User: What part of RraB, the protein inhibitor of ribonuclease E, does this nanobody cover? I have both starting sequences.
Target, RraB from Alphaproteobacteria: MTTPAGSLPDYPDDEDGKALRNIALSGSDMSRPMVVDFAIDASSKSIALACLAAIEDAGFEGQLYQDEDDQRWAVYVAIRMIAEYDGIMRTQKILGELVADHGGTPDGWGTFGNVDGAQ
Starting nanobody: QVQLVESGGGLVQAGDSLRLACAASGITSKRYIRGWFRQAPGKEREYIARIFGGDDGEYYADSVKGRYTISRDNAKNTAYLQMNSLKPEDTANYYCAARRIGHRPSYYFNNSYWGQGTQVTVSS

Co-folded model of the target and the binder:
């Protein structure tokens, strides 16, 4: 599948928009779902566990991660979705609201996309 | 420069197990998420599993939950996919992938790397 350059959405020129543009230019079909990992930063394990519990209580699938280099904790939330700008920003807001009272903050997102490796 | 090389594919019978390996060079330990995808002829690429650097960072697609296990050996820079109770529907070319884990979306620019694939064929 190919995505002509003139058919790409006009993504905003912020970090989230730049990431979406890069995913599209790398060959992903932005009209089809992909698994997106949203990150939540936490300053301690106890904060990360509280965030994870809130995320799971809301019906999302979350996982703990501890950064090897700085020992900071994160919760990653895997969501299969169409990666549109408004949806990405809304999802970050929803997750942020779920974890704010527990000390968590949204910390970006990432994805492998949905293209095969041959392209 | 990151390079990923899959191995362990082959022809097996329904009910068999296989273990795929994805050897990497140029990856710095636990800084990379390791993933597996598959593509059957005429079908779109299917997300299978990924693992973070920690013990509990696994995610599996519903189609393989309970049958597949992803793991990693950071000393060998190798990710594994243990596939049990294989079905003819699991026949596909299996690709491993790696992308940088980190903060903020800009961390992911140009960080996804892919192997060339290894064929798994499951006969009934």
């Amino acid at each position: 599948m190919t995505t002509p350059a003139g058919s790409l959405p006009d993504y905003p020129d912020d970090e989230d928009g730049k990431a979406l543009r890069n995913i599209a230019l790398s060959g992903s079909d932005m009209s089809r779902p992909m698994v997106v990992d949203f990150a939540i930063d936490a300053s301690s394990k106890s904060i990360a566990l509280a965030c994870l519990a809130a995320i799971e209580d809301a019906g999302f699938e979350g996982q703990l991660y501890q950064d090897e280099d700085d020992q900071r904790w994160a919760v990653y939330v895997a969501i299969r979705m169409i990666a549109e700008y408004d949806g990405i920003m809304r999802t970050q807001k929803i997750l942020g609201e779920l974890v704010a009272d527990h000390g968590g903050t949204p910390d970006g997102w990432g994805t492998f996309g949905n293209v095969d490796g041959a392209q | 420069q990151v390079q990923l090389v899959e191995s362990g594919g082959g022809l097996v019978q329904a009910g068999d197990s296989l273990r795929l390996a994805c050897a990497a060079s140029g990856i710095t330990s636990k800084r990379y998420i390791r993933g597996w995808f598959r593509q059957a002829p005429g079908k779109e690429r299917e997300y299978i599993a990924r693992i973070f650097g920690g013990d509990d960072g696994e995610y599996y697609a519903d189609s393989v939950k309970g049958r597949y296990t992803i793991s990693r050996d950071n000393a060998k820079n190798t990710a594994y996919l243990q596939m049990n109770s294989l079905k003819p529907e699991d026949t596909a070319n299996y690709y491993c992938a790696a992308r940088r884990i980190g903060h903020r979306p800009s961390y992911y620019f140009n960080n996804s790397y892919w192997g060339q694939g290894t064929q798994v064929t499951v006969s009934s």

Expert: It covers a strand-built face edged by helices and loops. The target offers greasy and aromatic spots (V35, Y65, Y76, A78, F112) among acids (D37, E61, D67, E68, D69, D107). In the starting model the binder's R31 pairs with D69, R50 and R99 pair with D37, F52 packs on Y65 and Y76, and Y59 lies over V35, E61 and A78. Everything said here about binding comes from a structure predictor; no laboratory has tested it. Numbers simply count along each chain.

User: Trial 1 is E58R + N110D. E58, in CDR2, only grazes the target's Q63, and N110, in CDR3, grazes N22. How does the pair compare with the baseline?

Expert: It probably underperforms the baseline, by a wide margin, so the baseline stays. R58 finds no steady target contact, D110 still just grazes N22, and the backbone hydrogen bond from the binder's G102 to Y76 disappears. The long, charged R58 may simply lack a partner, but the trial can't say which swap does the harm.

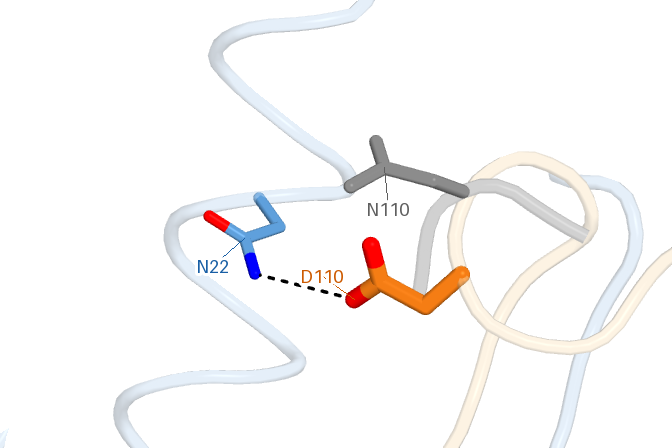
N110D in close-up, with the old side chain gray, the new one orange and the target's N22 blue. Each close-up shows one of several predicted models, with close polar atoms joined by dashes; the text goes by what most predictions agree on, which may be fewer bonds.

User: Trial 2 is R99->Y. R99, in CDR3, forms a salt bridge with D37 and packs on G110, T111 and F112. Is the variant predicted to bind more strongly?

Expert: No, it appears to bind more weakly, and the baseline stays. Y99 keeps the packing and hydrogen-bonds to D37 and to the backbone of G110. Elsewhere, R50 loses its hydrogen bond to Q63 and Y59 its packing on V35 and E61. Losing a charge pair with D37 is one likely cost.

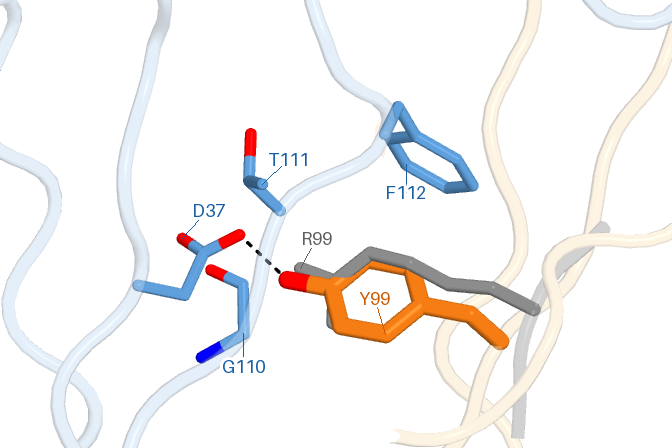
R99Y beside the target's D37, G110, T111 and F112.

User: Trial 3 is G57->V, in CDR2, where the glycine just brushes Q63. Is it likely to gain or lose affinity?

Expert: Likely to lose affinity, and heavily; the baseline stays. The model gives V57 no pose it trusts, so there are no contacts to explain the result.

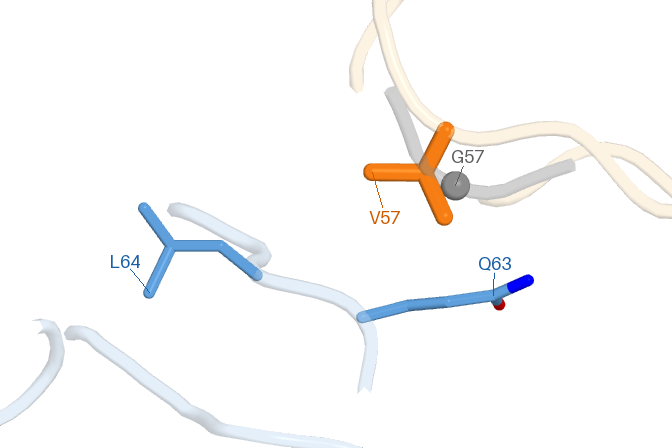
G57V near the target's Q63 and L64.

User: Trial 4 is G35->H. G35 sits in CDR1 and lightly touches F112. Would this count as an affinity-maturing change?

Expert: No, it is predicted to erode affinity badly, so G35 stays in the baseline. Again no reliable pose emerges. Glycine has no side chain, so there may be no room here for a ring.

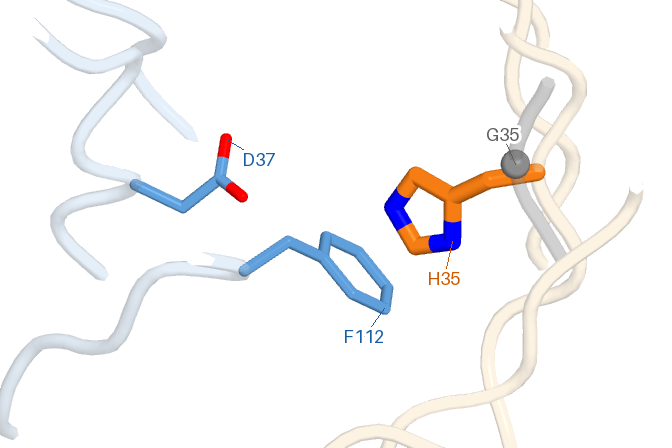
G35H with the target's D37 and F112.

User: Trial 5 tries G35->E at the same spot, with the same light touch on F112 to start from. Does it bind more tightly than the baseline?

Expert: No, much less tightly, by prediction, and the baseline is unchanged. E35 has no dependable pose either. Size is the likely common problem, since histidine and glutamate differ in charge but are both far bulkier than glycine.

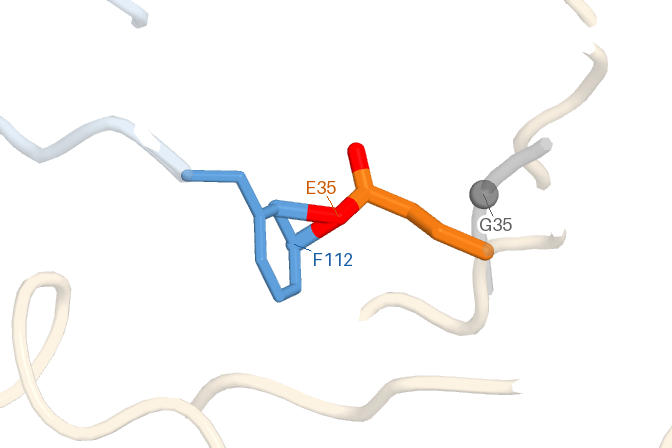
G35E facing the target's F112.

User: Trial 6 returns to CDR2 with E58->T alone, where E58 grazes Q63. How does it compare?

Expert: It probably outperforms the baseline, so T58 is carried forward. The new side chain only skims E61 and Q63. Those contacts hardly explain the gain, though removing a negative charge close to E61 may help.

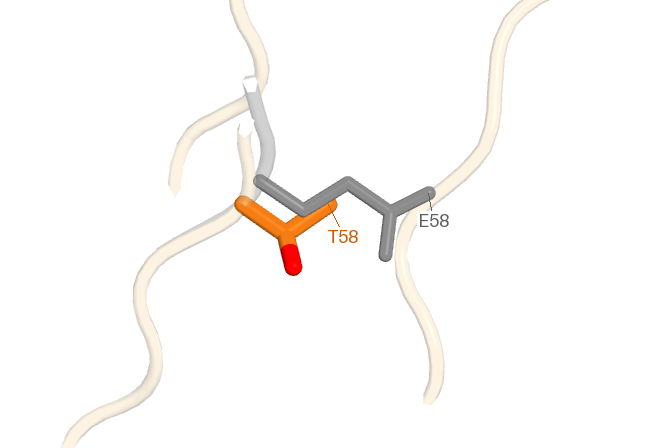
E58T in close-up, with no target residue near enough to be drawn.

User: Trial 7 is F52->W + D55->G, both in CDR2. F52 packs on D37, Y65 and Y76, while D55 has no steady target contact. Is the pair predicted to bind more strongly?

Expert: No, it appears to bind far more weakly, and the baseline stays. W52 packs on the same three residues and G55 still touches nothing steadily. Y47 gains packing on F112, but R45 loses a hydrogen bond to the backbone of V115, R50 one to Q63, and Y59 its packing on E61. Those losses may contribute, but they don't clearly account for so large a drop.

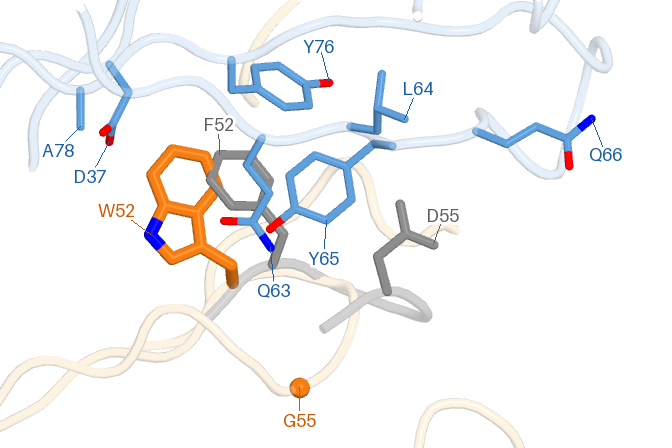
F52W and D55G near the target's D37, Q63, L64, Y65, Q66, Y76 and A78.

User: Trial 8 is I101->F + S106->D, both in CDR3. I101 packs on Y65, and S106 hydrogen-bonds to the backbone of W109. Gain or loss?

Expert: Likely a loss of affinity, so neither swap is kept. F101 only skims Y76, and D106 has no steady target contact. R45 also loses its bond to the V115 backbone. New contacts appear, from Y47 to F112, H103 to D107 and N111 to S26, without rescuing the prediction. The missing bond to W109 is a plausible cost, but the two swaps can't be separated.

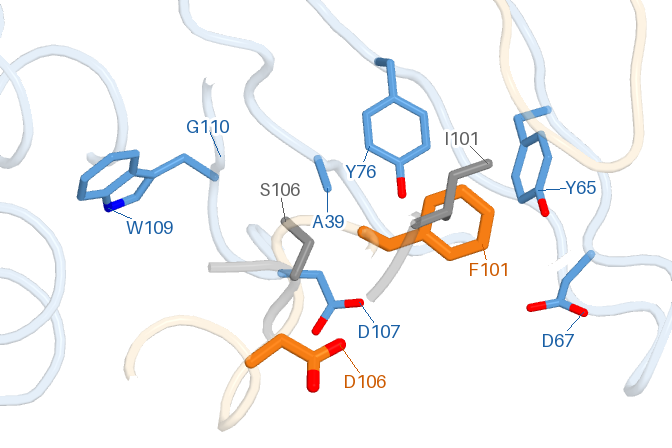
I101F and S106D around the target's A39, Y65, D67, Y76, D107, W109 and G110.

User: Trial 9 is R31->V + S112->G. R31, in CDR1, forms salt bridges with D67 and D69; S112, in CDR3, grazes T111 and F112. Would this mature affinity?

Expert: No, it is predicted to erode affinity severely, and the baseline stays. Neither new residue is placed with confidence. Valine has no charge to offer the two acids, which is a likely part of the problem, though S112G could share the blame.

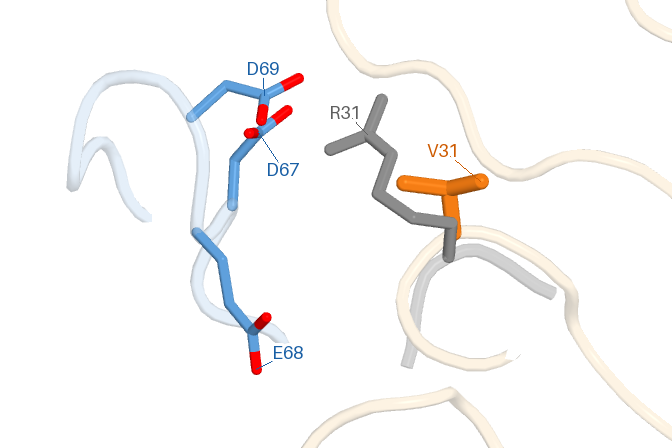
R31V by the target's D67, E68 and D69.

User: Trial 10 is Y59->R, in CDR2. The tyrosine packs on V35, E61 and A78. Does arginine bind more tightly?

Expert: No, less tightly, according to the model, so Y59 stays. R59 does form a salt bridge with E61, but gives up the packing on V35 and A78. Y47 also leaves V35, and R45 and R50 lose hydrogen bonds to the V115 backbone and Q63. One charge pair probably doesn't repay the lost greasy contact.

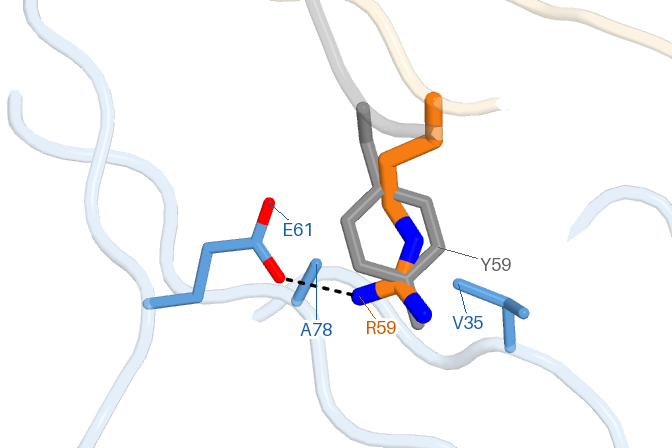
Y59R over the target's V35, E61 and A78.

User: Trial 11 is Y108->G + S112->V, in CDR3. Y108 has no steady target contact and S112 skims T111 and F112. How does this pair compare?

Expert: It probably underperforms the baseline, which stays. V112 now packs on F112, G108 touches nothing steadily, and K30 gains a salt bridge with E68. Against that, Y107 no longer packs on E15 and R45 loses its bond to the V115 backbone. Those losses may outweigh the gains, but neither swap can be singled out.

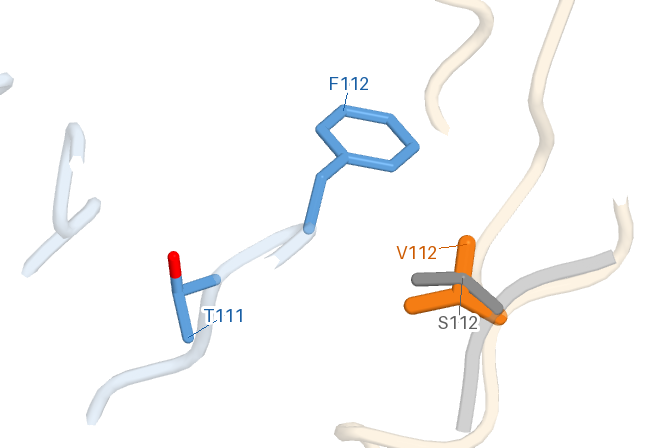
S112V next to the target's T111 and F112.

User: Trial 12 brings back G57->V, now with G102->P in CDR3. The glycines only skim Q63 and Y76 respectively. Is this pair predicted to bind more strongly?

Expert: Yes, it appears to bind more strongly, and both swaps join the baseline. V57 now has a settled place against Q63 and Y65, while P102 packs on Y76, W109 and G110. H103 also hydrogen-bonds to D107, although R50 loses its bond to Q63. More nonpolar surface against the target's aromatics is a likely reason. V57 fares badly in trial 3, without P102 and before T58, so its value seems to depend on its surroundings.

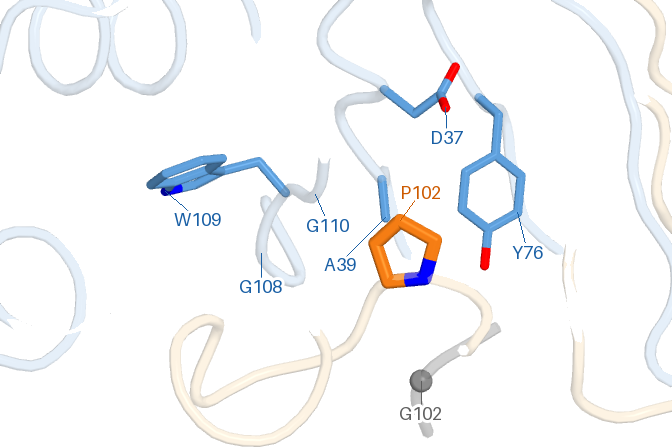
G102P near the target's D37, A39, Y76, G108, W109 and G110.

User: Trial 13 is Y59->V + S106->D. Y59 packs on V35 and A78; S106 packs on W109 and hydrogen-bonds to its backbone. Gain or lose?

Expert: Likely to lose a great deal of affinity, so the baseline stays. V59 moves to Q63 and abandons V35 and A78, while D106 again has no steady contact. T58 loses a backbone hydrogen bond to Q63, and R31's new salt bridge with D70 doesn't compensate. Valine is greasy but small, and probably can't cover what tyrosine does; S106D may add to the harm.

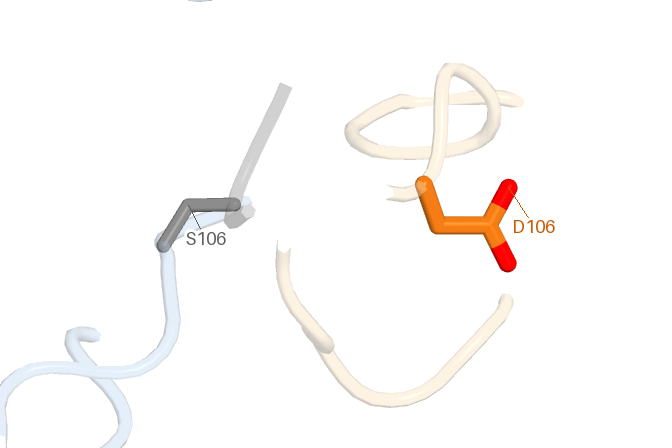
S106D, with the old binder laid onto the new pose and no target residue near enough to be drawn.

User: Trial 14 is H103->K, in CDR3, where the histidine hydrogen-bonds to D107. Is that affinity-maturing?

Expert: No, it is expected to erode affinity, so H103 stays. K103 merely skims D107 and G108, and K30 loses its salt bridge with D69. A positive charge near an acid evidently isn't enough in this model if the hydrogen bond goes.

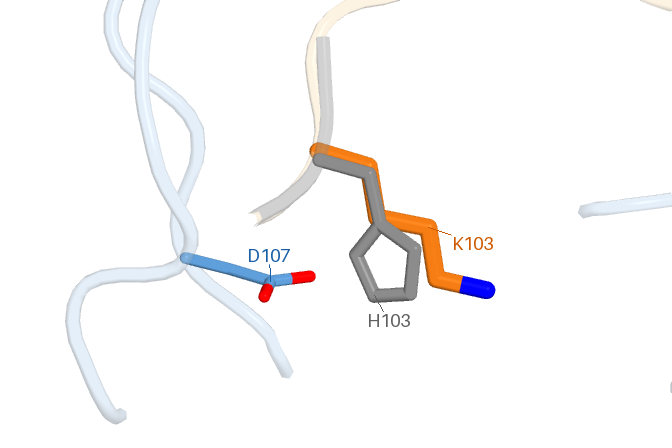
H103K beside the target's D107.

User: Trial 15 is D55->S + R99->Y. D55 has no steady target contact; R99 pairs with D37, packs on G110, T111 and F112, and hydrogen-bonds to the backbone of T111. Does the pair bind more tightly than the baseline?

Expert: Yes, more tightly, by prediction, and both swaps are carried forward. S55 packs on Y65. Y99 hydrogen-bonds to D37 and the G110 backbone while keeping its packing. Y59 regains E61, H103 packs on the target's R72, and N110 on I23. The same R99Y loses in trial 2, so the new surroundings, S55 or both may matter; a neutral partner for D37 can evidently suffice here.

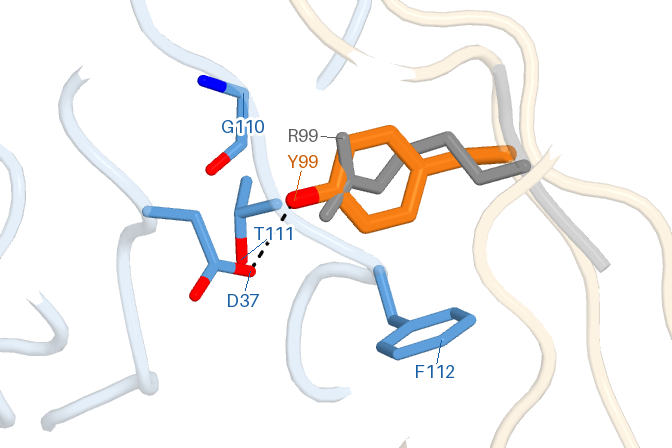
R99Y with the target's D37, G110, T111 and F112.

User: So which design finishes on top?

Expert: The one from trial 15, carrying D55S, G57V, E58T, R99Y and G102P. It is predicted to be far better than the start, with a confidently modelled interface.
Final nanobody: QVQLVESGGGLVQAGDSLRLACAASGITSKRYIRGWFRQAPGKEREYIARIFGGSDVTYYADSVKGRYTISRDNAKNTAYLQMNSLKPEDTANYYCAAYRIPHRPSYYFNNSYWGQGTQVTVSS

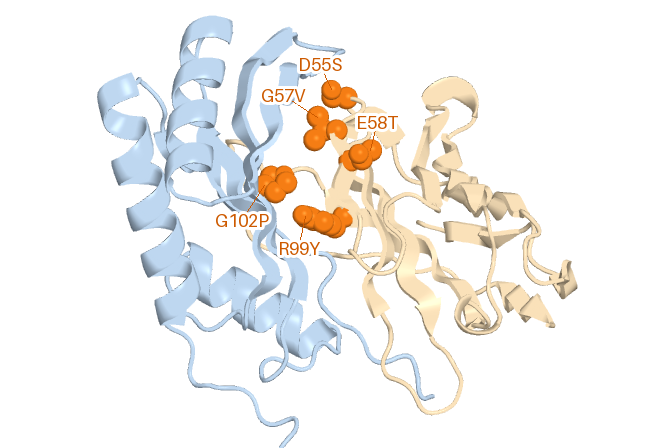
The whole final complex, target pale blue and binder pale orange, with the side chains that differ from the start as orange spheres.

User: What does this target want from a binder, then?

Expert: The predictions favor a broad tyrosine at 59 over V35 and A78; arginine and valine both do worse, though valine is tried only alongside S106D. They favor nonpolar contact with Y65 and Y76, from F52, I101, V57 and P102, with the last two supported only as a pair. Basic K30 and R31 suit the acids at 67 to 69, and R50 suits D37. Position 99 can meet D37 as arginine or tyrosine, depending on its surroundings. H103 suits D107 better than lysine does, and threonine is the best choice tried at 58.

What to avoid is any bulk at G35, and probably aspartate at 106, which loses the contact with W109 both times but never appears alone. The changes at 112 also come only in losing pairs, so serine is the safer choice there, without proof that it matters.